Scientist: A lysine on a helix, a turn away from a glycine and a tyrosine, marks this site on an archaeal DUF211 domain-containing protein. The binder is a nanobody, numbered sequentially along its chain.

Target, possibly one domain of the protein: MFIASYSKKHDVRHNVYIQRMVIDVLKPREVDIIEFSKALGSVDGINEVTTSVTEVDVKTETVKVTVKGSNIDFNIVMKVIEGYGAVIRSIDEVSVSK

Starting nanobody: EVQLVESGGGLVQAGGSLRLSCAASGSYTLGDFLRWYRQAPGKQRELVASILGASNIRYVDSVKGRFTISRDNAENTLYLQMNSLKPEDTAVYYCWDLPLYTGNAEYWGQGTQVTVSS

Structure prediction before any mutation:
């Protein structure tokens, strides 16, 4: 079913690529922050990941996830984050360039 | 070309069990981010279970306690053990592999039919 398509998520207008994102994420406490960060850093197109804990609750941690790279695919980043049972609350910063 | 091939589906009575397998063709090694999805007739494909890394295993609530996702690295195979099957589990089951270090390539199998009769 998932064949290459002309969908809007493949918009390559102006050959502009995401090079940095700051994402506010609610992460389960039992998910190891080092493993979480390494998984994001393993995504093709990402060269650096910084995960900062901003708030700790009984079951969750709020983390600020900064990803930097040459061509970041947010759909993949989202799948990895959600794969850990984490929830993206907002995208706080996006930097794009040619 | 990577092909994922599911097997182990079939017709089973409610309360029965099935074990699904997903193997990769050729020299491809399954990645660290693996999932089972299912699609019932007229419905959207939904996540069933996922395994990410060594210890991160998650299930949709409707299968928790009944289904077990696992992998065998020596056999390069992903499994789904399905126990206490219900008619609402009837669907085509798909395996999914997202190799994190190879960009945007998601690999899907062609699916295996699971039919649970009451």
């Amino acid at each position: 079913m998932f064949i290459a398509s002309y969908s809007k998520k493949h918009d390559v207008r102006h050959n502009v690529y995401i090079q940095r994102m700051v994402i506010d994420v609610l992460k389960p406490r039992e998910v190891d922050i080092i493993e979480f960060s390494k998984a994001l850093g393993s995504v093709d197109g990402i060269n650096e990941v910084t995960t900062s804990v901003t708030e700790v609750d009984v079951k969750t941690e709020t983390v600020k996830v900064t990803v930097k790279g040459s061509n970041i695919d947010f759909n993949i980043v989202m799948k990895v984050i959600e794969g850990y049972g984490a929830v993206i609350r907002s995208i706080d910063e996006v930097s794009v360039s040619k | 070309e990577v092909q994922l091939v599911e097997s182990g589906g079939g017709l089973v009575q409610a309360g029965g069990s099935l074990r699904l397998s997903c193997a990769a063709s050729g020299s491809y090694t399954l990645g660290d981010f693996l999932r089972w999805y299912r699609q019932a007739p007229g419905k959207q494909r939904e996540l069933v279970a996922s395994i990410l890394g060594a210890s991160n295993i998650r299930y949709v609530d409707s299968v928790k306690g009944r289904f077990t996702i696992s992998r065998d690295n020596a056999e390069n195979t992903l499994y789904l053990q399905m126990n206490s099957l219900k008619p609402e589990d009837t669907a085509v089951y798909y395996c999914w592999d997202l190799p994190l270090y190879t960009g945007n390539a998601e690999y899907w199998g062609q699916g295996t039919q699971v039919t649970v009769s009451s």

How do they meet?

Colleague: The structures and the changes in binding are all computed by a model, with nothing measured. That lysine, target K79, forms a salt bridge with binder E106 and touches binder F33, W96 and L98. In CDR2, L52, N56 and R58 cover the target's G83 to G85 stretch, while L100 in CDR3 reaches target S42 and D44.

Scientist: What does E106G do?

Colleague: Predicted binding is weaker. Glycine removes the carboxylate that pairs with target K79, and the variant cannot be placed reliably, which suggests that the pair helps position the nanobody. The starting design stays.

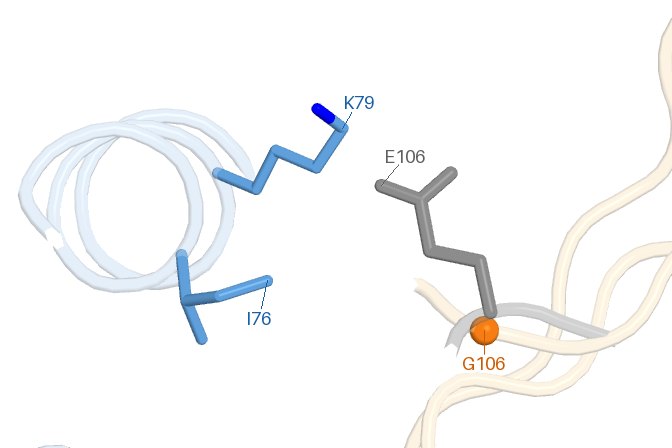
E106G is laid onto the earlier design's pose near target I76 and K79, with the old side chain gray, the new one orange and target residues blue. Only one of the repeated predictions is pictured each time, with dashes for its possible hydrogen bonds; the description keeps to bonds found in a majority of the models.

Scientist: And Y101G?

Colleague: The modelled interface improves, making this the best design so far. The tyrosine only grazes target S42, whereas glycine makes a backbone-to-backbone hydrogen bond with it. Extra flexibility may let the loop settle closer.

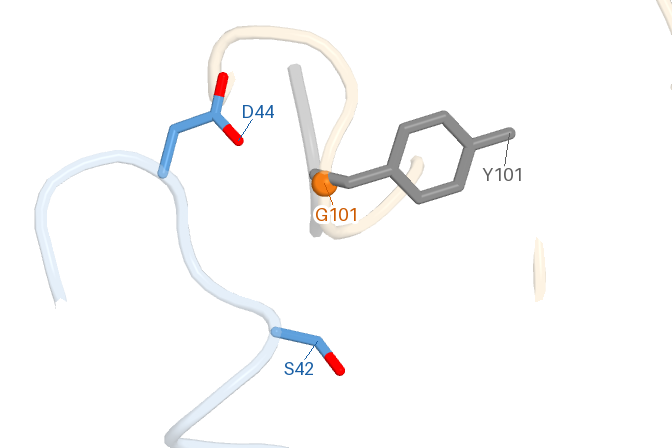
Y101G is shown with target S42 and D44.

Scientist: What about R58N+L98F on top of that?

Colleague: It is inferior by the score and is dropped. Binder position 58 trades contact with target G85 for a hydrogen bond to the G83 backbone, while binder N56 switches its bond from G83 to target E35. F98 touches target I76, as leucine does. Neither replacement can be blamed separately.

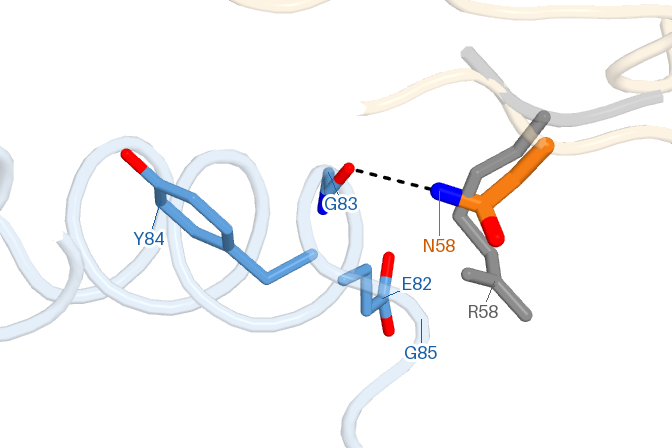
R58N is shown with target E82, G83, Y84 and G85.

Scientist: How does L52M+L98F fare?

Colleague: The modelled interface deteriorates, so neither is kept. The new side chains have the same target neighbours as the old: G83 and Y84 for M52, I76 for F98. Binder R58 gains a salt bridge to target E30, but binder W96 loses target K79.

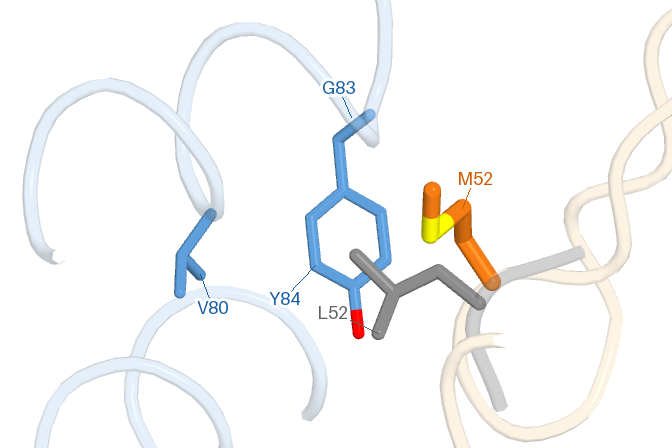
L52M is shown with target V80, G83 and Y84.

Scientist: And T29I+L52M?

Colleague: Predicted binding is weaker than for the best design so far. Binder position 29 has no lasting target contact either way, and M52 again lies against target G83 and Y84. Binder F33 exchanges target K79 and G83 for A39, and binder L100 picks up target V80.

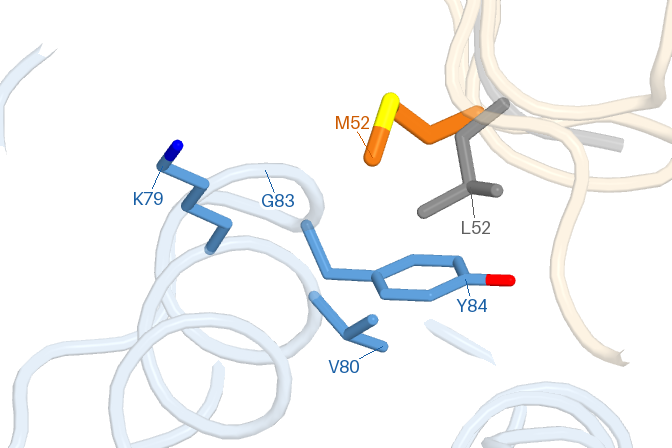
L52M appears beside target K79, V80, G83 and Y84.

Scientist: What does L52M do alone?

Colleague: It is inferior by the score, so leucine stays. Methionine reaches nothing new. Binder R58 gains the salt bridge to target E30, while binder N56 loses its hydrogen bond to the target G83 backbone. In this setting, the longer chain may unsettle its neighbours.

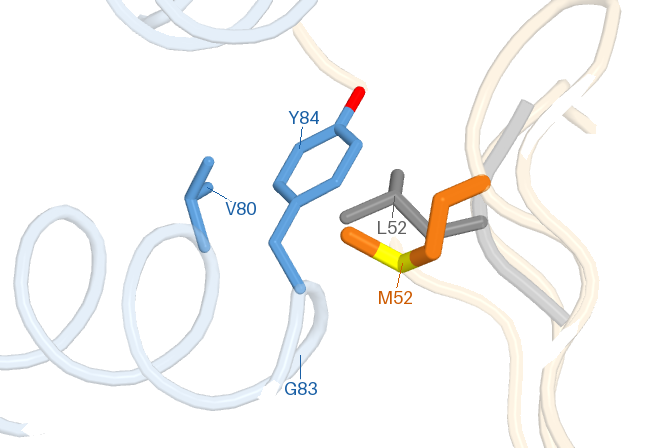
L52M appears beside target V80, G83 and Y84.

Scientist: What happens with R35V+R58N?

Colleague: Predicted binding is stronger, and both are carried forward. V35 gives up arginine's hydrogen bond to the target K79 backbone, while N58 touches target Y84 as well as G85. Binder S50 now meets target G83 and bonds to its backbone, as binder N56 loses that bond. Binder F33 moves from target K79 and G83 to Y84. Removing long arginines may let the helix sit differently, though the credit belongs to the pair.

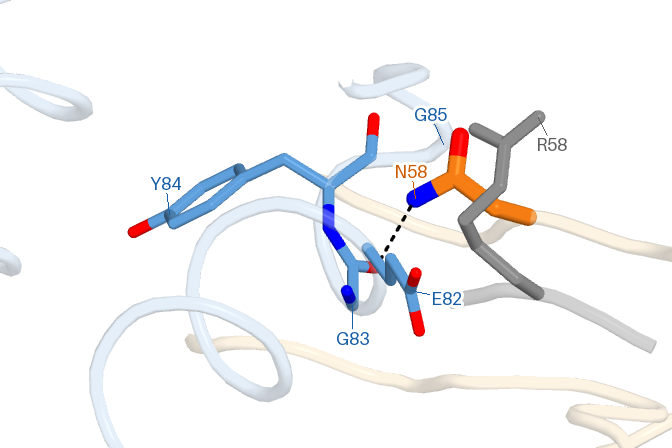
R58N appears beside target E82, G83, Y84 and G85.

Scientist: And E106D?

Colleague: It is far inferior by the score and is discarded. Glutamate rests against target I76 and pairs with K79; with aspartate, no dependable binding arrangement emerges. The charge is the same but the chain is a carbon shorter, so reach probably matters.

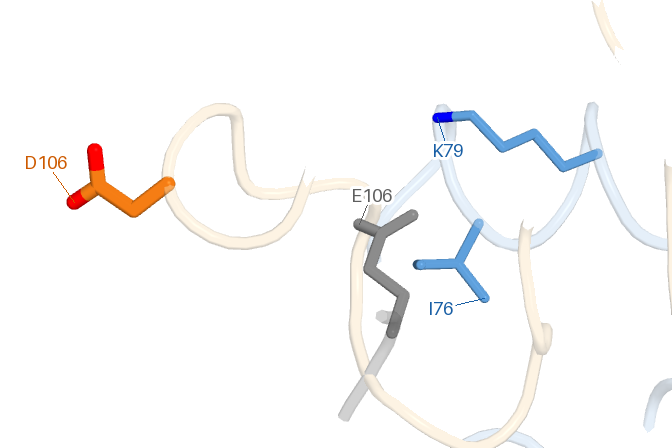
E106D is laid onto the earlier design's pose near target I76 and K79.

Scientist: What about L52M in the design carrying V35 and N58?

Colleague: Here the modelled interface improves, and M52 is kept. It adds target V80 to leucine's G83 and Y84. Binder F33 shifts from target Y84 to A39, which binder L100 leaves. The binder T102 backbone bonds to target D44, while binder G101 loses its bond to target S42. Methionine's value apparently depends on the surroundings that R35V+R58N creates.

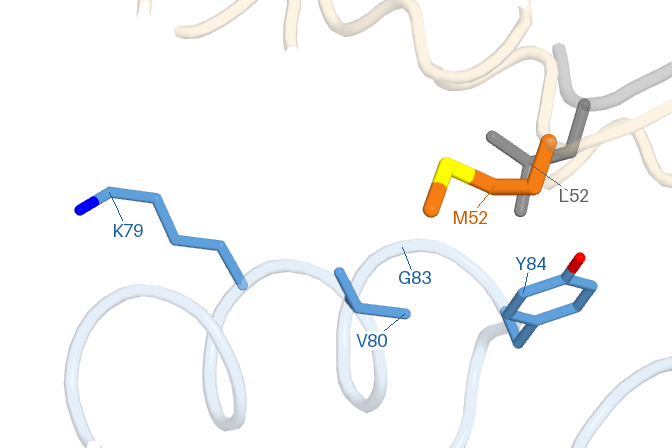
L52M is drawn with target K79, V80, G83 and Y84.

Scientist: How about F33N+M52Y?

Colleague: Predicted binding is weaker, and the pair is dropped. Y52 retains methionine's contacts and adds a hydrogen bond to the target K79 backbone, but N33 loses phenylalanine's hold on target A39 and V80. In CDR3, L100 gains target A39 and V43, G101 regains target S42, and T102 loses target D44. The lost nonpolar cover at 33 is a plausible cost, though it is not isolated.

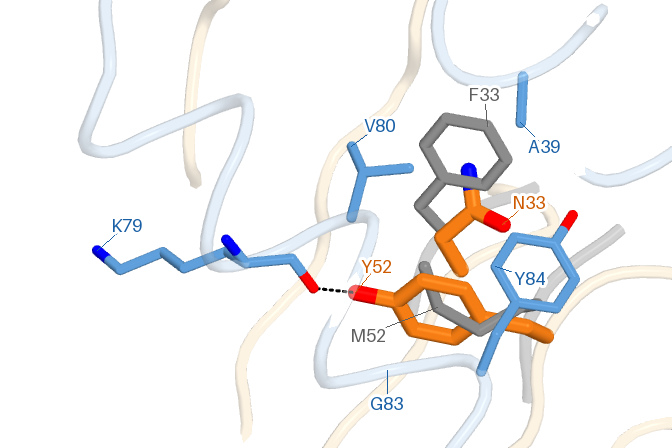
F33N+M52Y is shown with target A39, K79, V80, G83 and Y84.

Scientist: And L100M+G101T?

Colleague: It is about level by the score, so the best design so far stands. M100 adds target V43 to S42, while T101 lacks glycine's faint touch on target D44. Binder F33, N58 and T102 lose their contacts with target V80, Y84 and D44 respectively. Gains and losses may cancel.

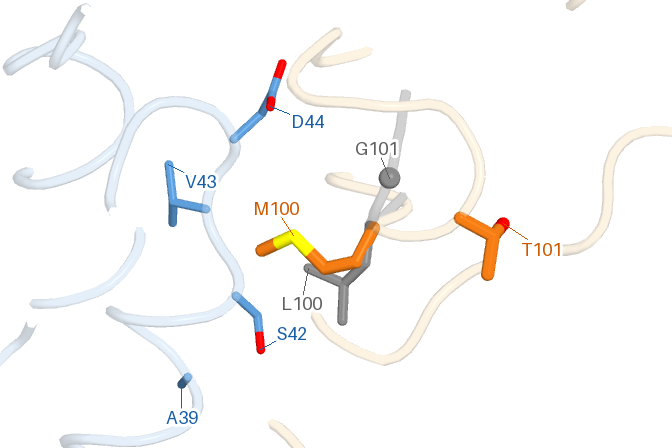
L100M+G101T is shown with target A39, S42, V43 and D44.

Scientist: What does G103L+E106M do?

Colleague: Predicted binding is far weaker, with no trustworthy placement, and neither is kept. Beforehand, the binder G103 backbone bonds to target D44, and E106 meets target I76 and K79. Methionine cannot form the salt bridge, which fits the other replacements at 106, but leucine could also disturb the loop.

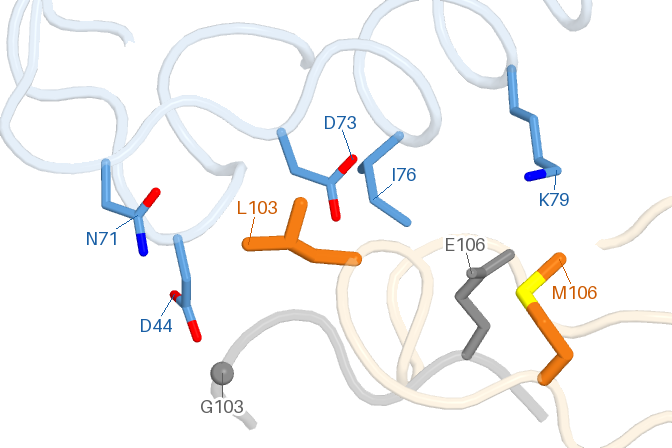
G103L+E106M is laid onto the earlier design's pose near target D44, N71, D73, I76 and K79.

Scientist: And M52L+N104G?

Colleague: The modelled interface deteriorates, so M52 and N104 stay. Leucine loses target V80. N104 hydrogen-bonds with target D44 and lies against it and I76, whereas glycine only brushes D44. Binder G101 recovers its bond to target S42, apparently too little to compensate.

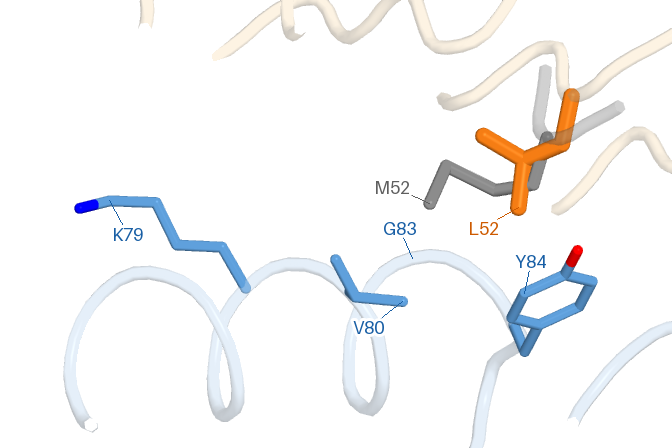
M52L is shown with target K79, V80, G83 and Y84.

Scientist: What about A54G+L98F?

Colleague: This variant is superior by the score and becomes the best design so far. Where leucine touches target I76, F98 spans V43, I76 and V80. G54 gives up a marginal contact with target E35, and binder N104 leaves target I76. The ring's wider nonpolar coverage, absent in the earlier F98 variants, is a likely reason, but G54 may contribute.

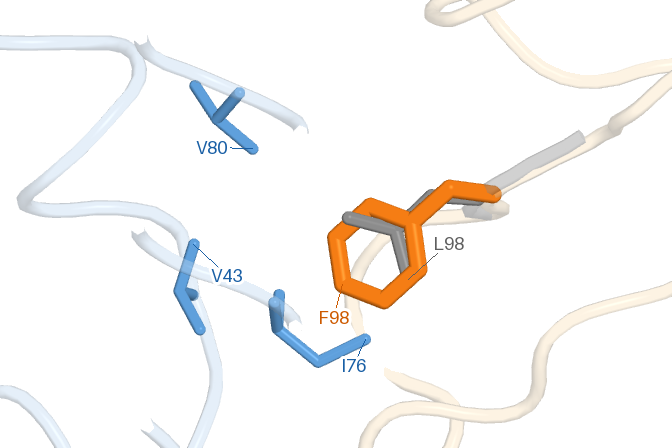
L98F is shown with target V43, I76 and V80.

Scientist: How does G101P fare?

Colleague: The modelled interface deteriorates sharply, and glycine stays. Proline lacks glycine's slight contact with target D44, and binder G103 loses its backbone bond to that residue. Proline's ring restricts the backbone, so it probably bends the loop out of position.

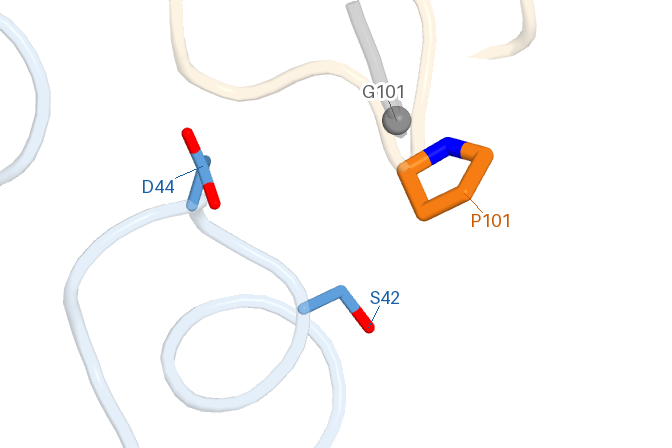
G101P is shown with target S42 and D44.

Scientist: And F33M+N104F?

Colleague: Predicted binding is weaker, and the pair is dropped. M33 keeps phenylalanine's contacts with target A39 and V80. F104 only skims target D44, losing asparagine's hydrogen bond to its backbone, and binder L100 leaves target S42. The lost polar contact may explain this, though neither replacement is tested alone.

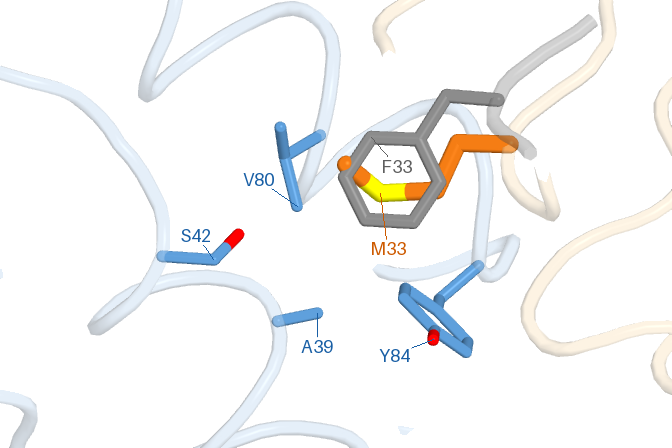
F33M is shown with target A39, S42, V80 and Y84.

Scientist: Which design is best overall?

Colleague: The one carrying R35V+L52M+A54G+R58N+L98F+Y101G. Its predicted binding is far stronger than the starting design's, and its interface is modelled with confidence.

Final nanobody: EVQLVESGGGLVQAGGSLRLSCAASGSYTLGDFLVWYRQAPGKQRELVASIMGGSNINYVDSVKGRFTISRDNAENTLYLQMNSLKPEDTAVYYCWDFPLGTGNAEYWGQGTQVTVSS

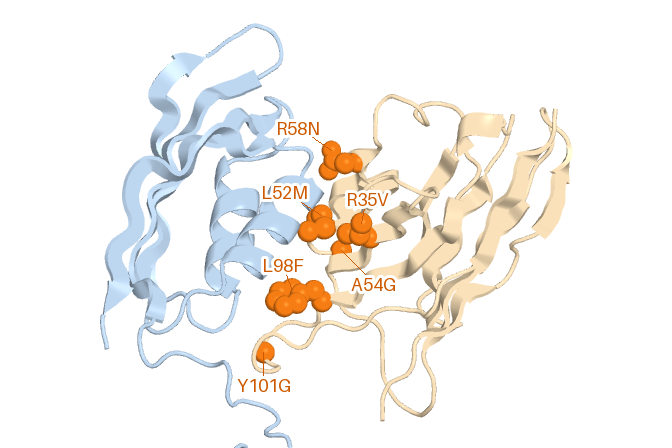
The whole final complex is shown with the target pale blue, the binder pale orange and side chains that differ from the start as orange spheres.

Scientist: So what does this target want from a binder?

Colleague: The predictions favor a glutamate at binder 106 that reaches target K79, with binder W96 and W108 alongside that lysine. They favor nonpolar side chains, here binder F33, M52 and F98, over target A39, V43, I76, V80 and Y84, although M52 and F98 appear in improved variants only once V35 and N58 are present. Small polar groups, binder S50 and N58, suit the backbone of target G83. In CDR3, they favor glycine at 101 and asparagine at 104, with residues 102 to 104 hydrogen-bonding to target D44. They argue against shortening or neutralizing binder 106 and against proline at 101. Less certainly, since those replacements come in pairs, they also disfavor a small polar residue at 33 and the loss of asparagine at 104.